User: How does a nanobody grip a largely helical surface where greasy aromatic rings sit beside acidic side chains that prefer water? The target is the bacterial antirestriction protein YubI.

Target sequence: MYHARQTMLNVEESDRLSFLPDLFGNDFLAGEMQVYALAEKHITDYCGGFWHFIRIPEGGGYMMPDGDRFHLTNPDNWFDRSVSADAAGVIITALAINRRIWLHHERGDAALIRHLMLRESQLWNFIDSHDECAAIYAALD

Starting nanobody: QVQLQESGGGLVQAGGSLRLSCAASGSISDIYRWTWYRQAPGKQREWVATMVKSGKIKYASSVEGRFTLSRDNAKNTVYLQMNSLKPEDTAVYYCNLRLIGFAYWGQGTQVTVSS

The predicted pose of the binder on its target:
């Protein structure tokens, strides 16, 4: 499963330089750091590692930690479950995009806000068709 | 600001029906997801049903065929029709409204199903 999905959606090495700006716009360095900070906060026993860049066919994408399964917690909504690496990546990326939207909303950067809102919408449409959508909803709501 | 008001909970015999409402008020922009959750004592919050902006609806397997989610756009209200209720459906039911960048919760409404 992972290999087939990774082969079809995972970016090639030459495309990795464009992925983050495509996802986060001009905010991409802060966006990437936000993902790692949220991983530290929400993934139990997180110890870093490689992150895959996964493009969504309809547009946008997400970052995904290398591994099989991850134990995520969110004290704000009492989420406490193990999910696949793919679901973990979707959850962490969605949280990151949301936090970047909030920051730029207060700063009034309208063009960047519109870009991030588009990426958030594309990711949530992907979530709606995901096999683990119930767990992803619970983690994010 | 958006405020959510759930209503329609109560005590009902097994096999009976209830209709929950979640009305949204305040400054509402692009709403794109309405979700019901429920939480029984001592248990983790459970996803029940979601309606996305397009009108597509998904249900948890435990309620599919018994619960129906619908929306009245003029009233900014979603309804959860709960039929063939079982004691296992006893919980506080929470409405969640997702906008781009924001989510809001109601305070919950108690549903108690007696055998």

Advisor: It needs to cover the rings while giving any buried acid a polar partner. All structures and binding outcomes here come from computation, not measurement. Residues are numbered sequentially along each chain, without an antibody numbering scheme.

User: What happens with K58R and F102A together in the binder?

Advisor: K58, in CDR2, hydrogen-bonds to the target's D128 backbone and rests against C133, while F102, in CDR3, meets the target's W102. Predicted binding is weaker, and the model cannot place the variant reliably. A bulkier charged group or the missing ring could be responsible. The starting sequence remains the working design.

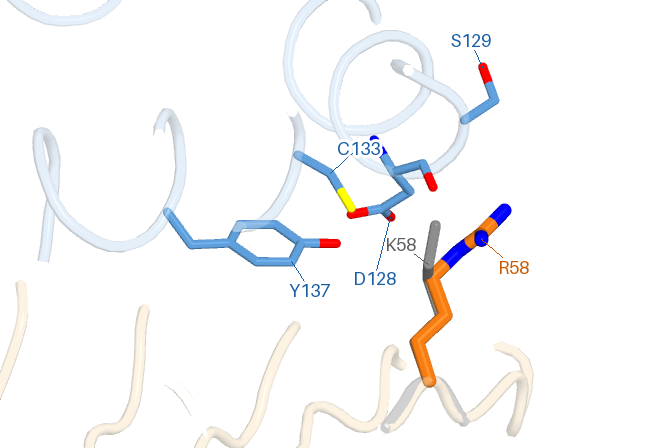
K58R overlaid on the earlier pose near D128, C133 and Y137, with the old side chain gray, the new one orange and target residues blue. Throughout, dashed lines are the polar contacts of just the one model drawn; the text follows the consensus of the predictions, so the two can differ.

User: What about T50S, where the CDR2 threonine lies against the target's Y137?

Advisor: It comes out ahead in the prediction and becomes the working design. Serine only grazes Y137, and the binder's R33 loses its salt bridge to the target's D128, now pairing with D141. Removing a methyl may ease crowding, though the contacts alone don't explain the gain.

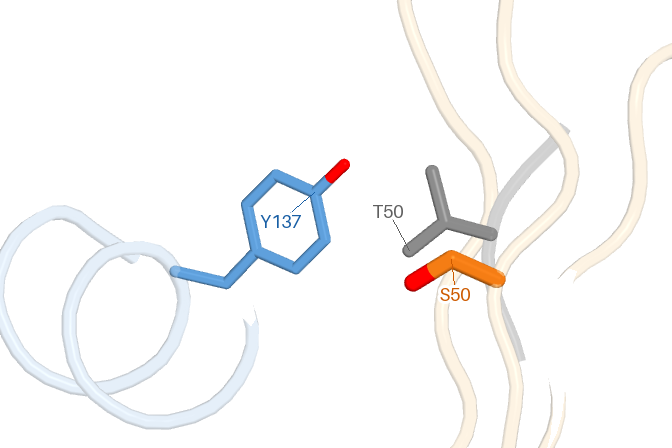
T50S beside the target's Y137.

User: How does R98S fare in CDR3?

Advisor: The binder's R98 leans on the target's W124, hydrogen-bonds to the L140 backbone and forms a salt bridge with D141. Serine scores far below the working design, with no dependable pose. It probably lacks the reach and charge to serve those partners.

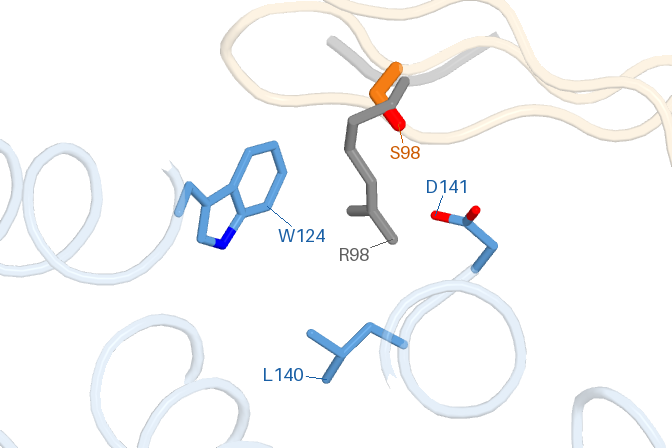
R98S overlaid on the earlier pose near the target's W124, L140 and D141.

User: And K58H alone, replacing the lysine that reaches the target's D128 backbone and C133?

Advisor: Predicted binding is much weaker, and the binding geometry is uncertain. Histidine is shorter and mostly neutral, so it may not reach the backbone as lysine's flexible amine does. K58 stays.

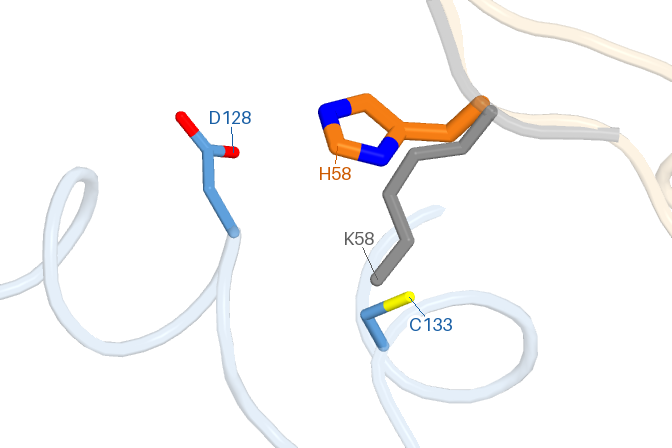
K58H overlaid on the earlier pose near the target's D128 and C133.

User: In CDR1, R33 touches the target's Y137 and pairs with D141. What does R33T do?

Advisor: It is predicted to destabilize the complex greatly, leaving no trustworthy pose. A short, neutral threonine presumably cannot both cover the ring and answer the acid.

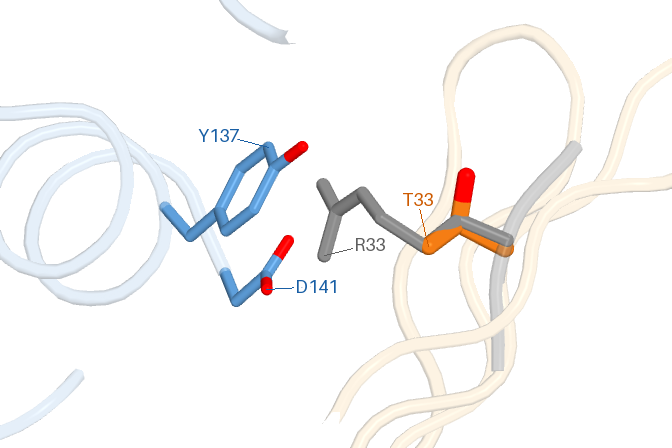
R33T overlaid on the earlier pose near the target's Y137 and D141.

User: Suppose R98E replaces the arginine that meets the target's W124, L140 and D141.

Advisor: By the model, that variant is far less likely to bind, and its placement is unresolved. Glutamate would remove the salt bridge and could repel D141 as well.

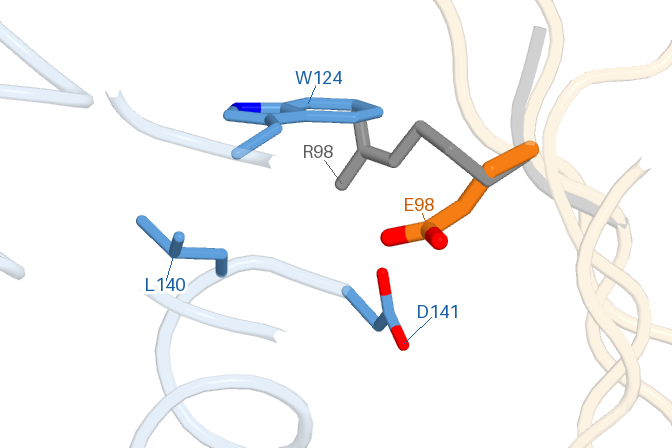
R98E overlaid on the earlier pose near the target's W124, L140 and D141.

User: What about R33A with I100L?

Advisor: R33 contacts the target's Y137 and D141, and I100, in CDR3, touches the target's M117. The pair falls far behind in the prediction, without a settled pose. Losing the arginine could be enough, judging by R33T, so leucine's own effect is unknown.

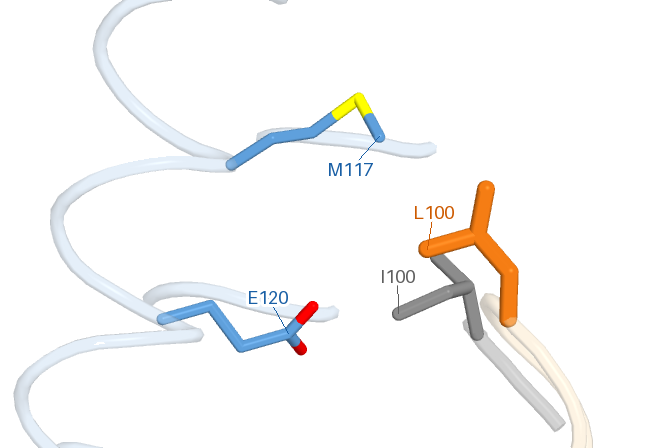
I100L overlaid on the earlier pose near the target's M117 and E120.

User: How do Y32D and G101R work out together?

Advisor: Y32, in CDR1, hydrogen-bonds to the target's S121 and lies on W124. G101, in CDR3, only brushes the target's N98 and W102. Predicted binding drops sharply, and no reliable arrangement emerges. Aspartate may suit the tryptophan surface poorly, or arginine may crowd the loop tip. Neither edit is kept.

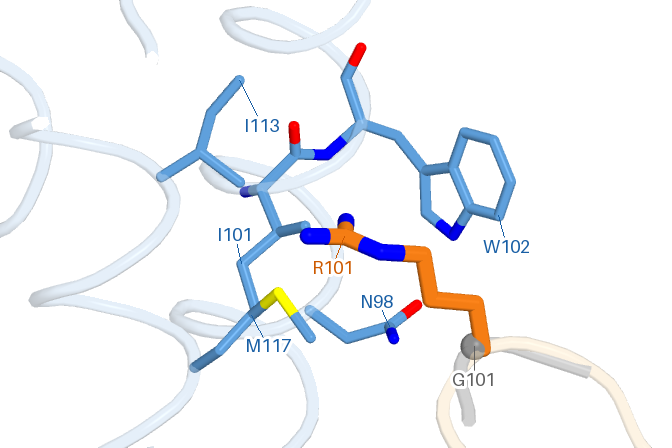
G101R overlaid on the earlier pose near the target's N98, I101, W102 and M117.

User: Now take G101P with F102M. The glycine skims the target's N98 and W102, and the phenylalanine rests on W102.

Advisor: This variant scores above the working design, and both edits carry forward. P101 makes a backbone hydrogen bond to the target's N98, and both new side chains touch W102. The binder's I100 also gains contact with the target's E120 and W124. Proline may stiffen the loop in a useful shape while methionine adapts to the ring, but this variant cannot divide the credit.

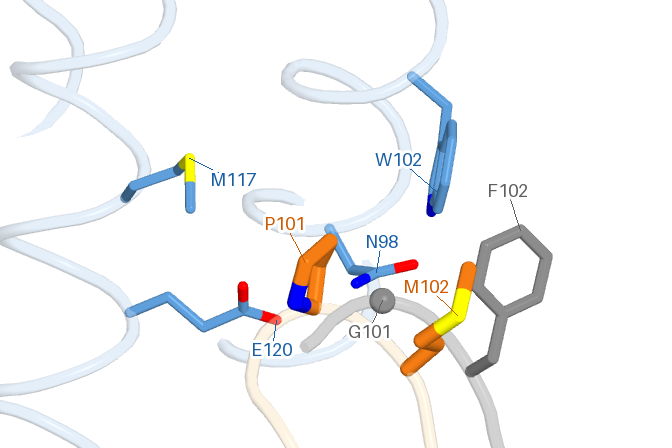
G101P and F102M near the target's N98, W102, M117 and E120.

User: What does R98M do, given the arginine's contacts with the target's W124, L140 and D141?

Advisor: The model makes binding far less likely and offers no firm pose. Methionine is long and could cover tryptophan, but it has no charge or side-chain hydrogen-bond donor, which suggests that arginine's polar end matters.

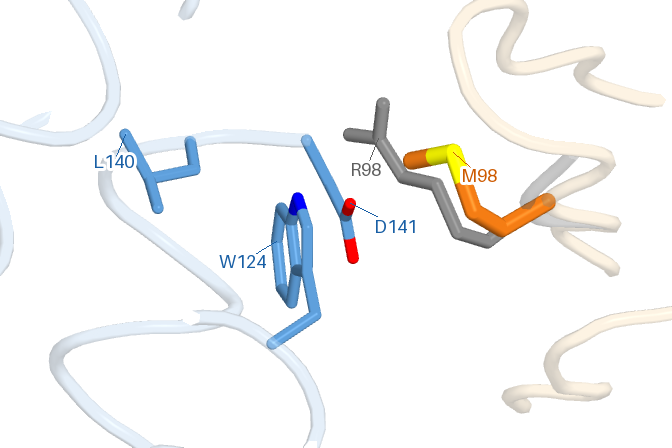
R98M overlaid on the earlier pose near the target's W124, L140 and D141.

User: And Y32L?

Advisor: In the working design, Y32 lies on the target's W124 and hydrogen-bonds to the W124 and N125 backbones, as well as to the N125 and D128 side chains. Leucine is predicted to stabilize the complex, so it is adopted. It keeps only the W124 contact, and the binder's framework Q44 loses a hydrogen bond to the target's D80 backbone. Perhaps a compact hydrophobic group fits the ring better, and the lost bonds offered little advantage over bonds to water.

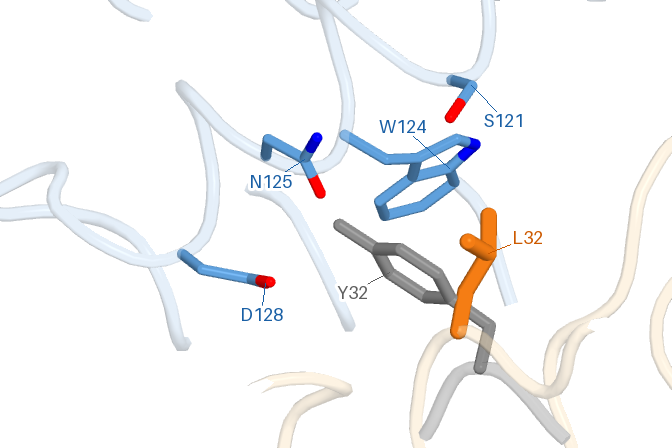
Y32L near the target's S121, W124, N125 and D128.

User: At the base of CDR3, N96 sits against the target's D141. What about N96W?

Advisor: It scores far below the working design, and its pose is doubtful. A large indole probably crowds the place where the binder's Y37, R33 and R98 converge on D141.

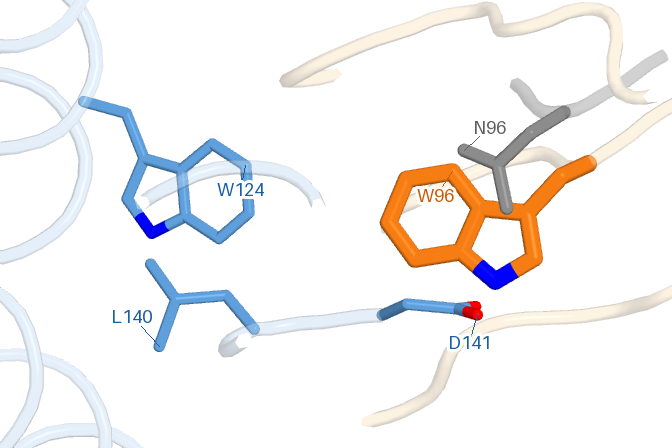
N96W near the target's W124, L140 and D141.

User: What if R98L goes in, where arginine links the target's W124, L140 and D141?

Advisor: Predicted binding is much weaker, with no convincing placement. As with methionine, hydrophobic bulk seems no substitute for the salt bridge and backbone hydrogen bond.

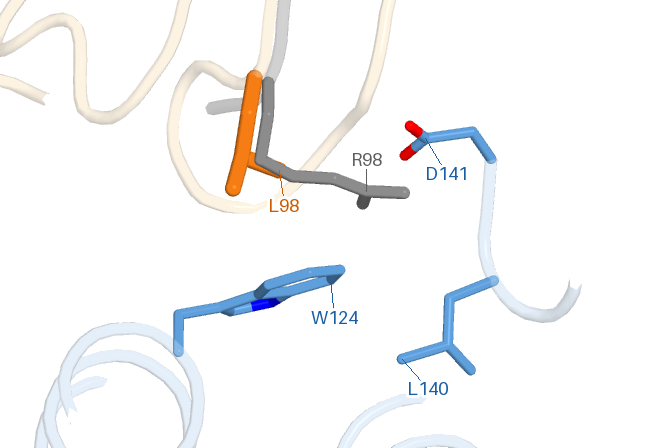
R98L overlaid on the earlier pose near the target's W124, L140 and D141.

User: How about L32M with I100M? L32 touches the target's W124, and I100 spans M117, E120, S121 and W124.

Advisor: The pair comes out far behind in the prediction and is dropped. M32 has no consistent target contact, M100 keeps E120, S121 and W124 but loses M117, and the binder's R98 leaves W124. Flexible methionines may hold this patch less well than branched side chains, though neither edit is isolated.

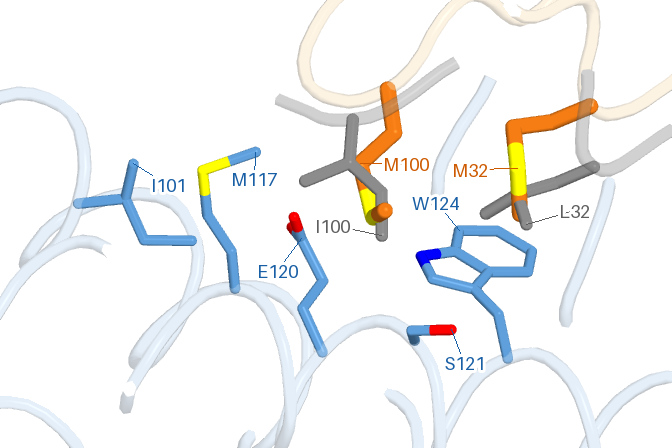
I100M and L32M near the target's M117, E120, S121 and W124.

User: R33 now lies against the target's W124 and Y137 while pairing with D141. What does R33N give?

Advisor: A large loss in predicted binding, and an uncertain pose. Asparagine can hydrogen-bond, but like threonine it is probably too short and lacks the charge for this role.

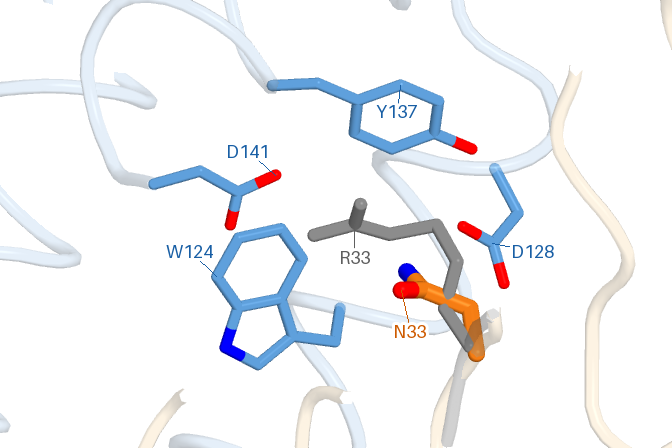
R33N overlaid on the earlier pose near the target's W124, D128, Y137 and D141.

User: And P101A?

Advisor: The binder's P101 touches the target's I101 and W102 and makes a backbone hydrogen bond to N98. Alanine is predicted to destabilize the complex substantially. Its backbone hydrogen-bonds to N98, W102 and E120, but the nonpolar contacts go, and the binder's I100 loses the target's E120 and S121. Proline's ring and rigidity seem worth more than the added hydrogen bonds, and it stays.

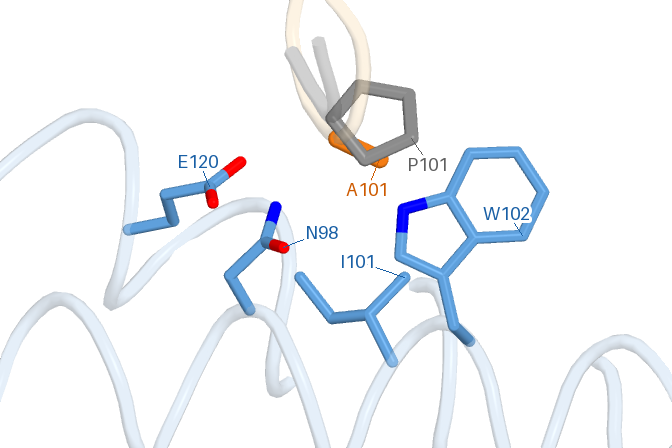
P101A near the target's N98, I101, W102 and E120.

User: What about S50V, where serine only grazes the target's Y137?

Advisor: By the model, binding becomes far less likely, with no secure pose. Valine restores threonine's branching and lacks its hydroxyl. Taken together, the results at this position suggest a preference for something small and polar.

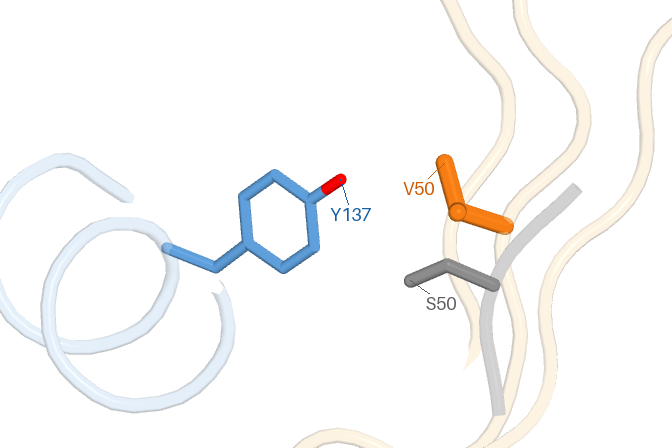
S50V beside the target's Y137.

User: And R33H with I100V? The arginine meets the target's W124, Y137 and D141, and the isoleucine covers M117, E120, S121 and W124.

Advisor: This scores far below the working design and cannot be positioned with confidence. Histidine probably loses the salt bridge and valine offers less surface, but their effects cannot be separated.

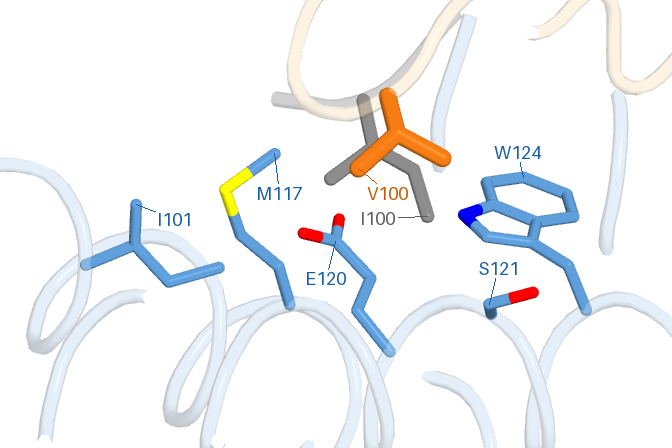
I100V overlaid on the earlier pose near the target's M117, E120, S121 and W124.

User: Which design is best overall?

Advisor: The one carrying Y32L, T50S, G101P and F102M. Its predicted binding is much stronger than the starting design's, and its interface is modelled with confidence.

Final nanobody: QVQLQESGGGLVQAGGSLRLSCAASGSISDILRWTWYRQAPGKQREWVASMVKSGKIKYASSVEGRFTLSRDNAKNTVYLQMNSLKPEDTAVYYCNLRLIPMAYWGQGTQVTVSS

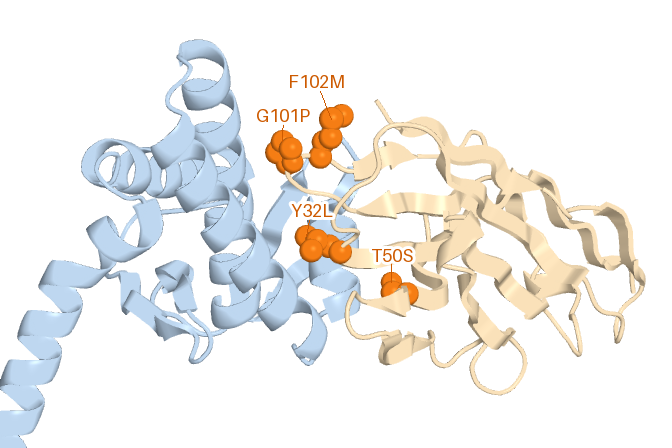
The final complex, with the target pale blue, the binder pale orange and the side chains that differ from the start as orange spheres.

User: So what does this target want from a binder?

Advisor: The predictions favor arginines at binder positions 33 and 98, which pair with the target's D141 while lying against W124 and, for R33, Y137. They also favor lysine at 58, reaching the target's D128 backbone. The binder's framework Y37, W47 and W105 add contacts around Y137 and D141, but go untested.

On the nonpolar side, the predictions favor the binder's L32 on the target's W124, and P101 against the target's I101 and W102. The binder's I100 and M102 fill out that surface, though neither is tested alone.

Position 50 does best small and polar, and position 96 does better with asparagine than with bulky tryptophan. The predictions argue against replacing either arginine with a shorter, neutral or acidic side chain, and against trading close nonpolar fit for extra hydrogen bonds.